Designing a nanobody against an Enterococcus GyrI-like protein

The surface covered by the nanobody centred on a helix bearing methionines, histidines and a glutamate, flanked by largely hydrophobic strands and a stretch near the amino terminus. It belonged to a GyrI-like small molecule binding domain-containing protein from Enterococcus, and the sequence used may represent a single domain. Every structure and every effect on binding described here came from computer prediction, with nothing measured experimentally.

Target sequence: MFEPTKPRHSDVPFDVVPEHMQQEIWHMIFMRPMKGLPLTSPQRFHFFKNKIAGTLSVVYSQSDPYFSDGITAPYVEAYKDIEFPKAMYVYDDGNELLMTLDEKPV

Starting nanobody: QVQLVESGGGLVQAGGSLRLSCAASGFTISTYAMAWYRQAPGKEREWVAAIFSFFRSTKYADSVKGRFTISRDNAKNTVYLQMNSLKPEDTAVYYCYVLGDRPYWGQGTQVTVSA

Predicted complex (target, then binder):
């Protein structure tokens, strides 16, 4: 279903989620230590900005089978004023993988 | 052309250490997540470690946490895997990996850990 050789597309503008951040989010899907657990649609990403600590956290998850993990990093000066979306999703429509801000009924 | 070349494998006794290198060409590693995978004979390739550029973070498979360390040297365009406290079950071909427009793999380096 989710395979790294399947075509990947994003309709998320780079001024909403920077390009190299979107690239690393793709890597988070495929580099995770999910022993024997299939990757399922959708993959969900939630963004949390802590302006006091100067950090960005991304919690990423899938529902069935359940998996959740997170990553926290300092954000660089160029991104301190970006208002990240509340959530972002990756869907598998059978032919390709789509990264989008639009939650779809599935 | 994207190319990944692993080196540093060899034969080592249990409890020993090795440092693997992955020299990258055709792209700059400083803006990419990089990973190590391994494949033991008769088994599926399994993820070992990842290093993230934007998030400045590392992640490890449970079987290697506390023993292996992934790192990078951007000036040398090289990713490393420091392997300490090696066990016979760590015996495998180790592959460097990057996800660009598609998956790219190195040709692998053999690590053999004798009892």
């Amino acid at each position: 279903m989710f395979e790294p050789t399947k075509p990947r597309h994003s309709d998320v503008p780079f001024d909403v989620v920077p390009e190299h951040m979107q690239q690393e989010i793709w890597h988070m899907i495929f580099m995770r230590p999910m022993k024997g657990l299939p990757l399922t649609s959708p993959q969900r990403f939630h963004f949390f900005k802590n302006k006091i600590a100067g950090t960005l956290s991304v919690v990423y998850s899938q529902s069935d089978p359940y998996f959740s993990d997170g990553i926290t990093a300092p954000y660089v000066e160029a991104y301190k004023d970006i208002e990240f979306p509340k959530a972002m999703y990756v869907y598998d429509d059978g032919n390709e993988l789509l990264m989008t801000l639009d939650e779809k009924p599935v | 052309q994207v190319q990944l070349v692993e080196s540093g494998g060899g034969l080592v006794q249990a409890g020993g250490s090795l440092r693997l290198s992955c020299a990258a060409s055709g792209f700059t590693i400083s803006t990419y997540a990089m990973a190590w995978y391994r494949q033991a004979p008769g088994k599926e390739r399994e993820w070992v470690a990842a290093i993230f550029s934007f998030f400045r973070s590392t992640k490890y498979a449970d079987s290697v946490k506390g023993r292996f360390t992934i790192s990078r040297d951007n000036a040398k365009n090289t990713v490393y895997l420091q392997m300490n406290s090696l066990k016979p079950e760590d015996t495998a071909v180790y592959y460097c990996y990057v996800l660009g427009d598609r998956p790219y793999w190195g040709q692998g380096t053999q690590v053999t850990v004798s009892a």

Residues are numbered sequentially along each chain, without an antibody numbering scheme. In each round, a script made substitutions in the baseline, meaning the best binder up to that point. They fell in the nanobody's three binding loops, CDR1, CDR2 and CDR3.

1. The first round combined F54Y in CDR2 with Y97W in CDR3. Binder F54 had rested against target H20, M21, E24 and Y79, and binder Y97 against target M31. The modelled interface improved, and both substitutions entered the baseline. Y54 kept the same partners, while W97 reached target F30 as well as M31. The larger ring may have covered more hydrophobic surface, offsetting losses such as the hydrogen bond from binder Y37 to the target backbone, but neither substitution was tested alone.

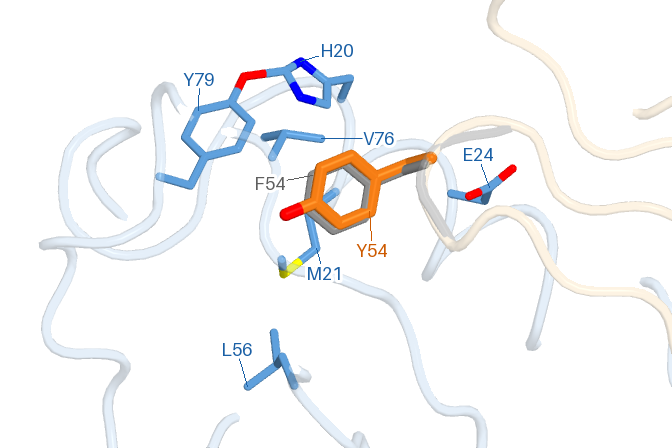
F54Y beside target H20, M21, E24 and Y79, with the old side chain gray, the new one orange and target residues blue. In every panel, a dashed line is a polar contact in that particular model; the description keeps to bonds found in a majority of the models.

2. Y32Q in CDR1 came with F52I in CDR2. Binder Y32 had touched target H27, and F52 had lain against target E24, M28, M31 and I71. The pair was predicted to be very harmful and was dropped. No reliable binding arrangement emerged, so there were no new contacts to inspect. A short, branched isoleucine may have been unable to span the helix and strand as phenylalanine had.

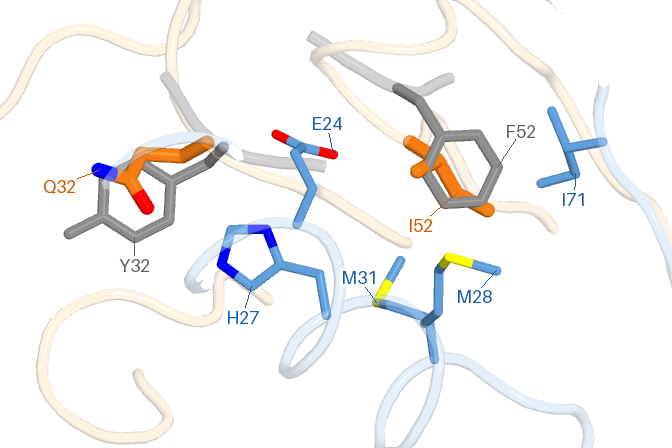
F52I and Y32Q with target E24, H27, M28, M31 and I71.

3. F52W enlarged the ring facing target E24, M28, M31 and I71, while L99I reshaped a CDR3 leucine that had met target R8, H27 and F30. This variant was expected to be a weaker binder, so the baseline stood. W52 lost target M28, I99 lost target R8, and the backbone of binder D101 no longer bonded to that arginine. Both positions remained hydrophobic, which suggested that shape mattered too.

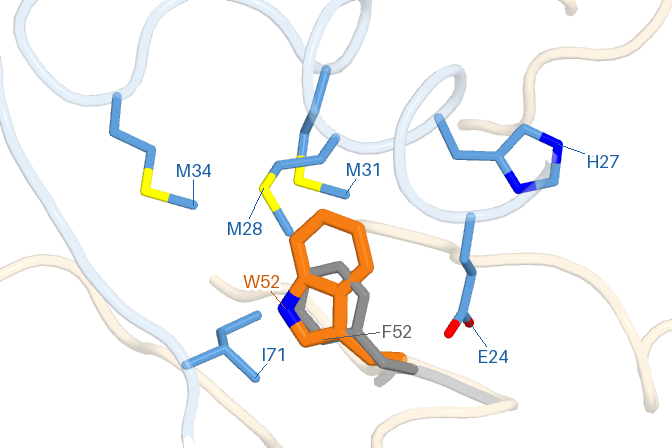
F52W among target E24, H27, M28, M31 and I71.

4. F52L and L99H revisited the same residues, the first lying between the target helix and I71, the second against target R8, H27 and F30. The modelled interface deteriorated sharply, and neither was kept. L52 retained only target E24 and M31. H99 formed hydrogen bonds to target R8 and, through its backbone, H27, while binder K59 lost its bond to target G70. The new polar contacts apparently could not repay the lost packing.

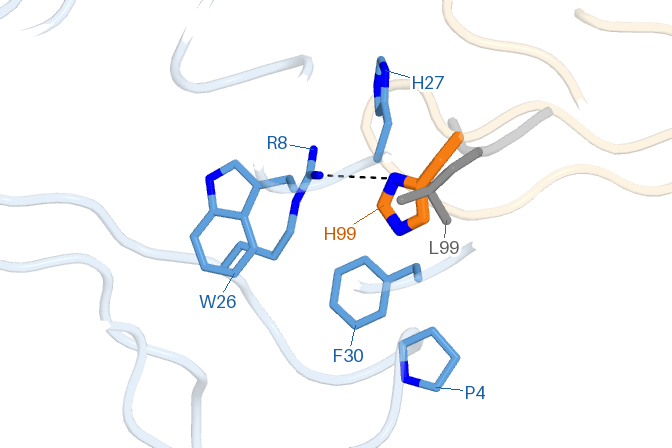
L99H near target P4, R8, W26, H27 and F30.

5. Next came F55Y and L99V. Binder F55, in CDR2, had nestled among target M21, E24, I25, M28, V58, I71 and A73, while L99 had touched target R8, H27 and F30. A much weaker binder was expected, and the variant was set aside. It could not be placed on the target with confidence. Burying a hydroxyl in a mostly nonpolar pocket may have been costly, as may shortening the leucine.

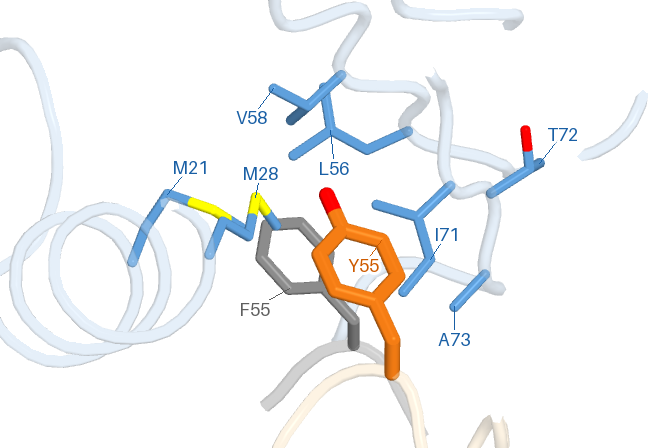
F55Y with target M21, M28, L56, V58, I71 and A73.

6. S57W replaced a CDR2 serine that had touched target I71, and W97V replaced the ring lying on target F30 and M31. Together they were predicted to be harmful and were discarded. W57 reached target M28 and V58 as well as I71, but V97 made no lasting contact. The nanobody shifted, and its Y32 and A33 lost contacts with the helix. Either bulk at position 57 or the missing ring at 97 could have been responsible.

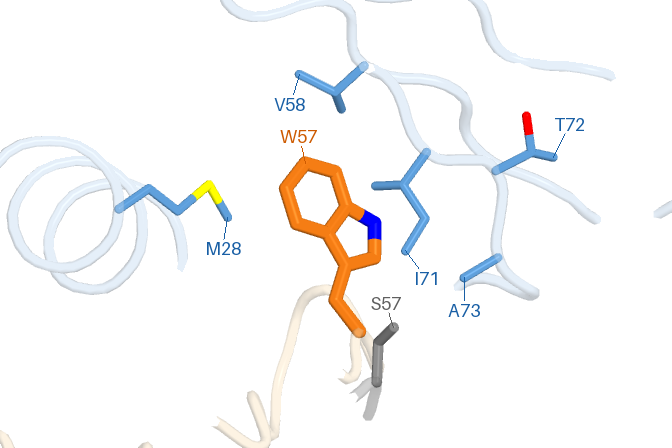
S57W beside target M28, V58, I71 and A73.

7. Y32L was paired with S53K in CDR2. Binder Y32 had leaned on target H27, and S53 had bonded to target E24 through its backbone. The pair was predicted to be helpful and was carried forward. L32 had no persistent partner, and K53 simply kept the backbone bond, so their own contacts did not explain the gain. Nearby, binder Y54 gained a hydrogen bond to target H20 while leaving M21, and binder F55 exchanged target I71 for F47 and L56. CDR2 may have settled into a better position.

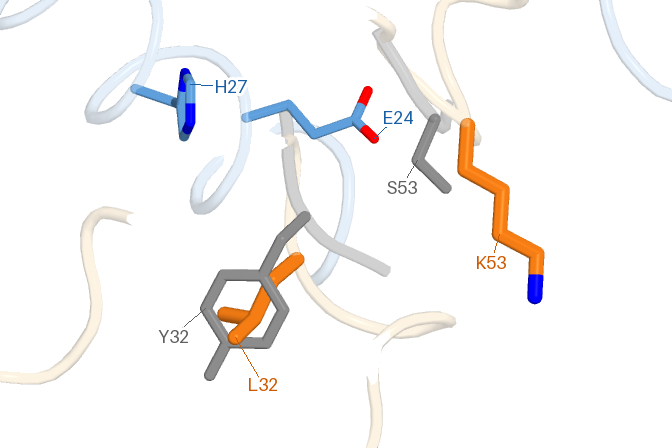
Y32L and S53K with target E24 and H27.

8. F55Y was tried with L99I. Binder F55 now occupied a pocket that included target F47 and L56, and L99 lay against target R8, W26, H27 and F30. The combination was predicted to be strongly harmful, leaving the baseline unchanged. As in round 5, no trustworthy complex was obtained. This fitted a pocket that disfavored a hydroxyl, although both rounds had also put a beta-branched residue at position 99.

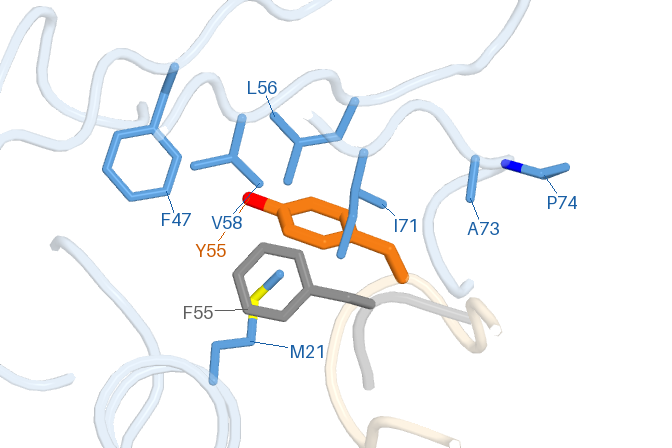
F55Y, laid onto the earlier design's pose, among target M21, F47, L56 and V58.

9. M34T in CDR1 accompanied G100P in CDR3. Binder M34 had made no regular contact, while the G100 backbone had bonded to target R8. The result was expected to be a stronger binder and became the baseline. T34 only grazed target H27, but P100 made backbone bonds to both R8 and Q23 of the target. Binder L99 also gained a backbone bond to target Q23, and framework residue E44 met target K35. Proline restricts backbone motion and may have steadied CDR3, though its share could not be separated from threonine's.

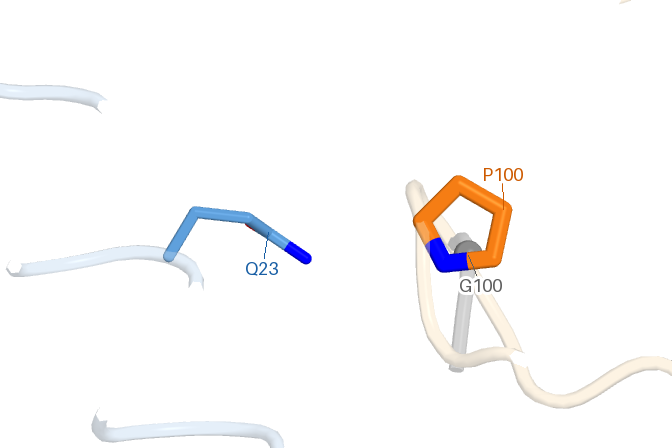
G100P next to target Q23.

10. Y54F and W97Y restored two starting residues. Binder Y54 had hydrogen-bonded to target H20 and packed against it, E24 and Y79, while W97 had covered target H27, F30 and M31. The modelled interface deteriorated greatly, so the baseline was retained. F54 picked up target M21 but lost the H20 bond, and Y97 held only target M31. Binder F55 also lost target F47. The hydroxyl, the larger ring or both probably contributed to the baseline's advantage.

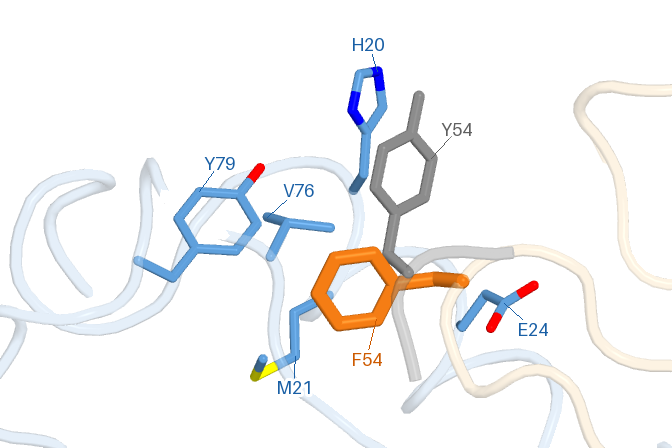
Y54F near target H20, M21, E24, V76 and Y79.

11. A35W changed a CDR1 alanine that had just brushed target H27, and K53Y changed a residue whose backbone had bonded to target E24. This pair was predicted to be very harmful and went no further. W35 packed against target F30 and M31, and Y53 kept the backbone bond. However, binder E44 lost target K35, binder F55 lost target F47, and binder R56 lost its bond to target P74. The added bulk may have bought local contact at the expense of the wider fit.

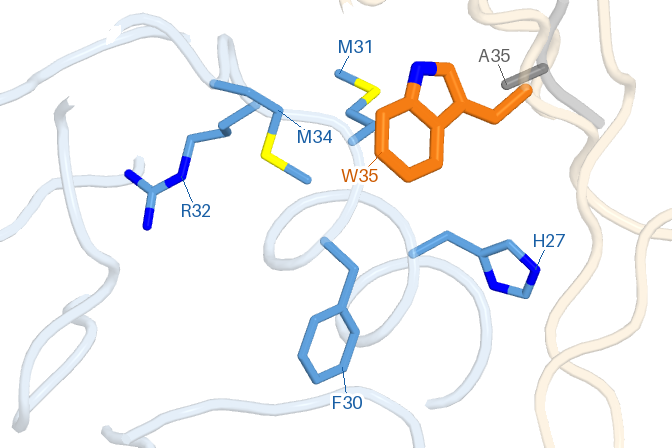
A35W facing target H27, F30, M31 and R32.

12. T34M and Y54F altered a threonine in marginal contact with target H27 and the tyrosine bonded to target H20. The variant was expected to be a far weaker binder and was not adopted. Binder M34 scarcely reached target M31, and F54 again gained target M21 while lacking the H20 bond. Its neighbor F55 lost target F47 and L56, hinting that the tyrosine hydroxyl helped to seat the loop, although position 34 could also have contributed.

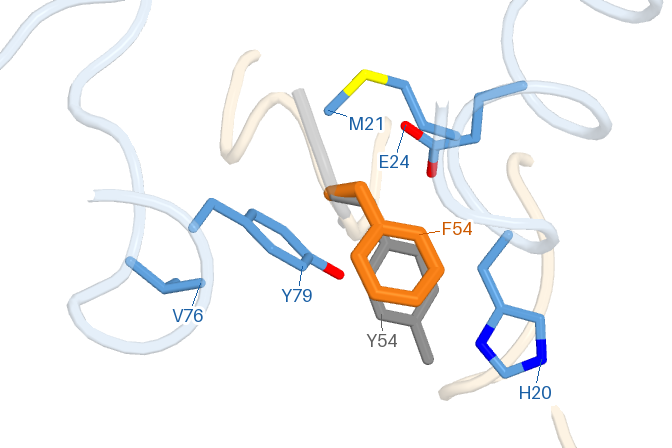
Y54F with target H20, M21, E24 and Y79 around it.

13. F55W and W97E changed the phenylalanine in the pocket between the target's helix and strands, and the tryptophan over target H27, F30 and M31. A large deterioration of the modelled interface followed, and both were rejected. W55 kept most pocket contacts and added a hydrogen bond to the backbone of target M21. E97 found no stable partner, and binder L99 lost target R8 and Q23. A carboxylate seemed poorly suited to that largely nonpolar patch, but a cost from W55 could not be excluded.

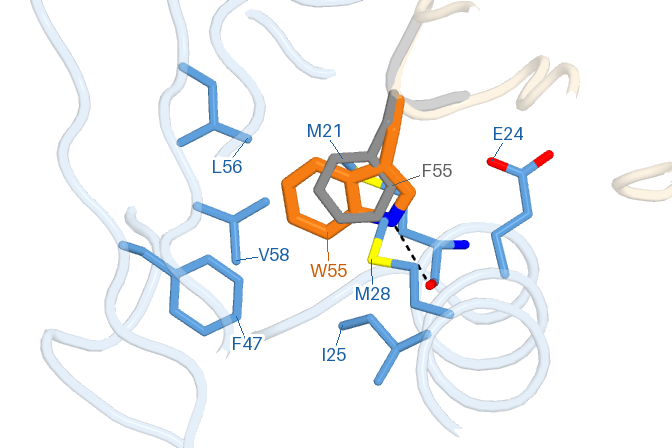
F55W among target M21, I25, M28, F47, L56 and V58.

14. F52Y and Y54L both fell in CDR2. Binder F52 had touched target E24, H27, M28, M31 and I71, and Y54 had touched target H20, E24 and Y79. They were predicted to be highly harmful together, and the baseline held. Y52 lost target H27, while L54 gave up target H20 and met M21, which binder F55 no longer touched. Losing these contacts with the helix's histidines plausibly loosened the loop's hold.

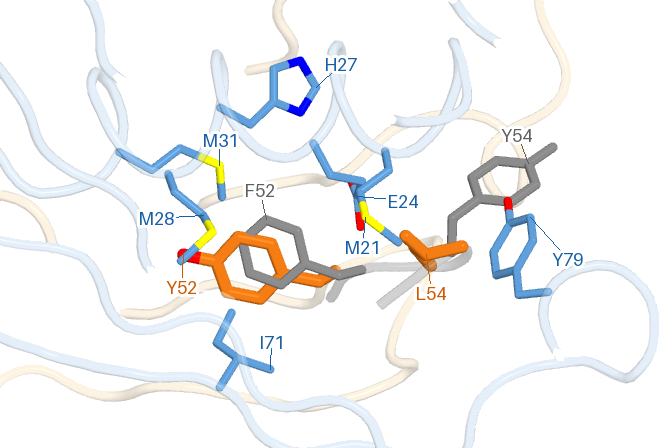
F52Y and Y54L beside target M21, E24, H27, M28, M31, I71 and Y79.

15. T34S and S57A trimmed two small side chains, the first at the fringe of target H27 and the second against target I71. A weaker binder was expected, and neither substitution was retained. S34 and A57 kept the same partners, so the contacts offered no explanation. The missing methyl or hydroxyl may have helped to shape the nanobody's own loops.

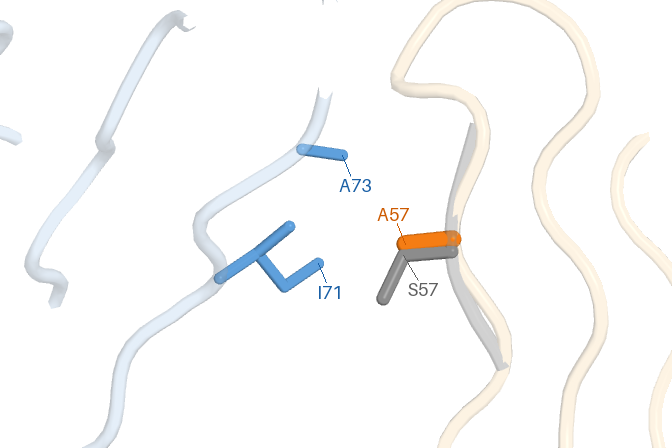
S57A next to target I71 and A73.

16. W97Y and L99F were made together in CDR3. Binder W97 had covered target H27, F30 and M31, while L99 had packed against target R8, W26, H27 and F30. The modelled interface deteriorated markedly, and the pair was dropped. Y97 reached only target M31. F99 lost target W26 and F30, and its backbone bond moved from target Q23 to H27. Neither residue now packed against F30, a likely part of the cost.

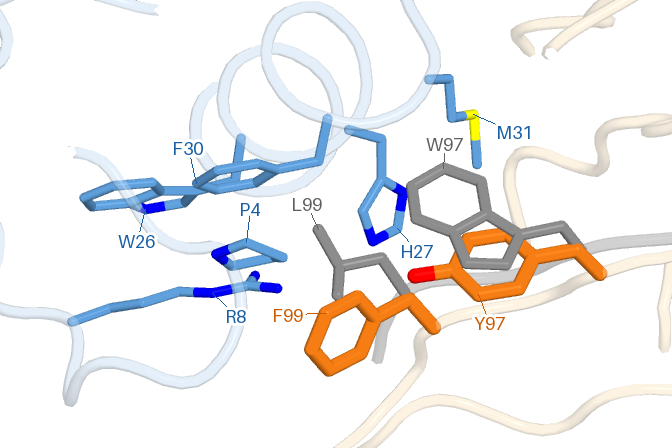
L99F and W97Y with target R8, W26, H27, F30 and M31.

17. Y54R and F55V replaced adjacent CDR2 rings, one lying against target H20, E24 and Y79 and the other filling the pocket beside the helix. The variant was expected to be a much weaker binder and was discarded. Its position on the target remained uncertain. Valine was probably too small for the pocket, and a flexible, charged arginine may have been a poor stand-in for tyrosine.

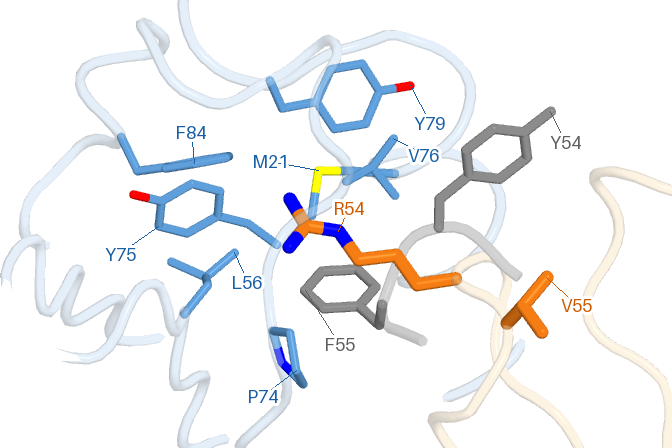
F55V and Y54R, laid onto the earlier design's pose, near target M21, L56, P74, V76 and Y79.

18. K59R in CDR2 was combined with L99P. Binder K59 had formed a salt bridge with target D69, bonded to the backbone of target G70 and touched target M31 and I71. L99 had packed against target R8, W26, H27 and F30, with a backbone bond to Q23. These substitutions were predicted to be severely harmful and were not kept. No dependable arrangement of the complex was found. Proline lacks both leucine's reach and a backbone amide hydrogen, so it may have disrupted CDR3, while arginine's effect remained unresolved.

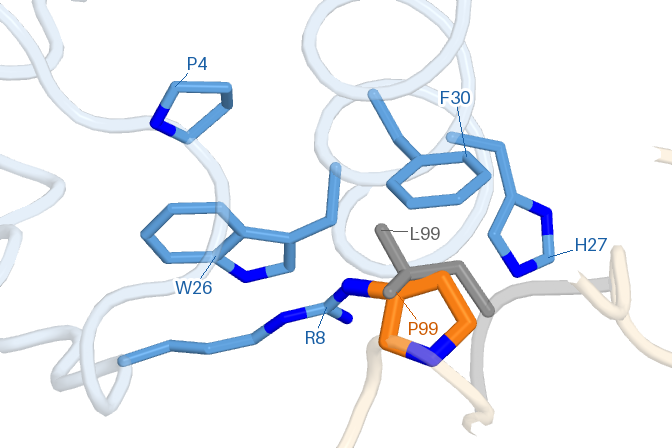
L99P beside target P4, R8, W26, H27 and F30.

19. A33P in CDR1 came with Y54F. Binder A33 had touched target E24 and H27 and made a backbone hydrogen bond to the latter, while Y54 had bonded to target H20. The modelled interface deteriorated substantially, and the baseline stayed. P33 and F54 preserved the packing, but both of those hydrogen bonds disappeared, and binder F55 lost target F47 and L56. Proline's missing amide hydrogen and phenylalanine's missing hydroxyl offered a likely explanation.

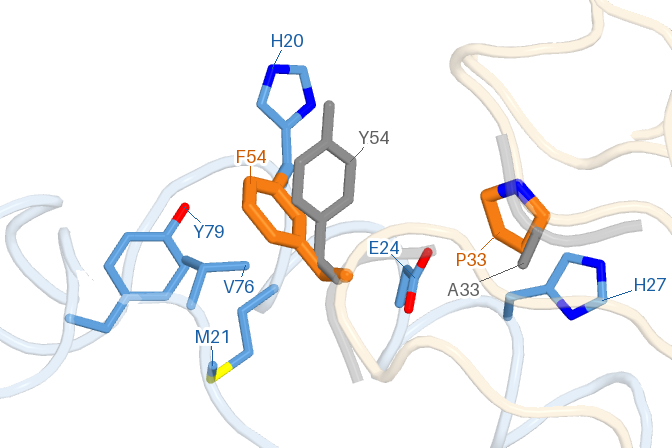
Y54F and A33P with target H20, M21, E24, H27 and Y79.

The best design overall was the baseline established in round 9, carrying Y32L, M34T, S53K, F54Y, Y97W and G100P. It was expected to be a far stronger binder than the starting nanobody, and its interface was predicted with confidence.

Final nanobody: QVQLVESGGGLVQAGGSLRLSCAASGFTISTLATAWYRQAPGKEREWVAAIFKYFRSTKYADSVKGRFTISRDNAKNTVYLQMNSLKPEDTAVYYCWVLPDRPYWGQGTQVTVSA

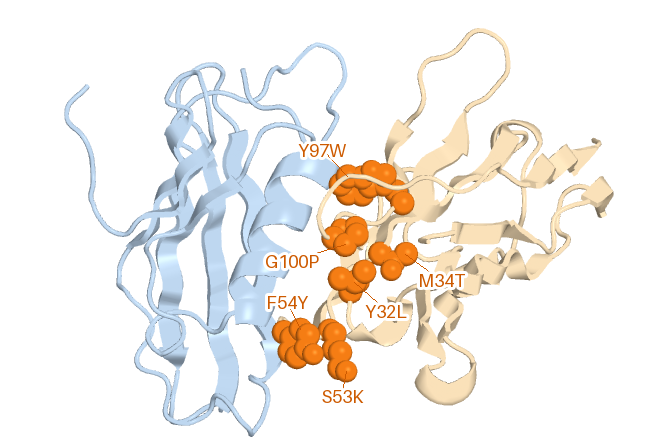
The whole final complex, with the target pale blue, the binder pale orange and side chains that differ from the start as orange spheres.

Taken together, the predictions favored a binder that held the target helix with both CDR2 and CDR3. In CDR2, they preferred phenylalanine at 52 to span the helix and target I71, tyrosine at 54 to bond with target H20, and phenylalanine at 55 to fill the pocket lined by target M21, I25, M28, F47, L56 and V58. The backbone of binder positions 53 to 55 bonded to target E24, while binder S57 and K59 met target I71 and D69, respectively.

In CDR3, the predictions favored a broad tryptophan at 97 over target F30 and M31, leucine at 99 against target R8, W26, H27 and F30, and proline at 100 with backbone bonds to target R8 and Q23. In CDR1, the preferred design kept small alanines at 33 and 35, with threonine between them.

The predictions argued against a hydroxyl or a smaller side chain at 55, loss of the hydroxyl at 54, smaller or charged residues at 97, proline at 33, tryptophan at 35 or 57, and even conservative replacements at 52 and 99. Because substitutions always came in pairs, each of these preferences remained an inference, best supported where it recurred with different partners.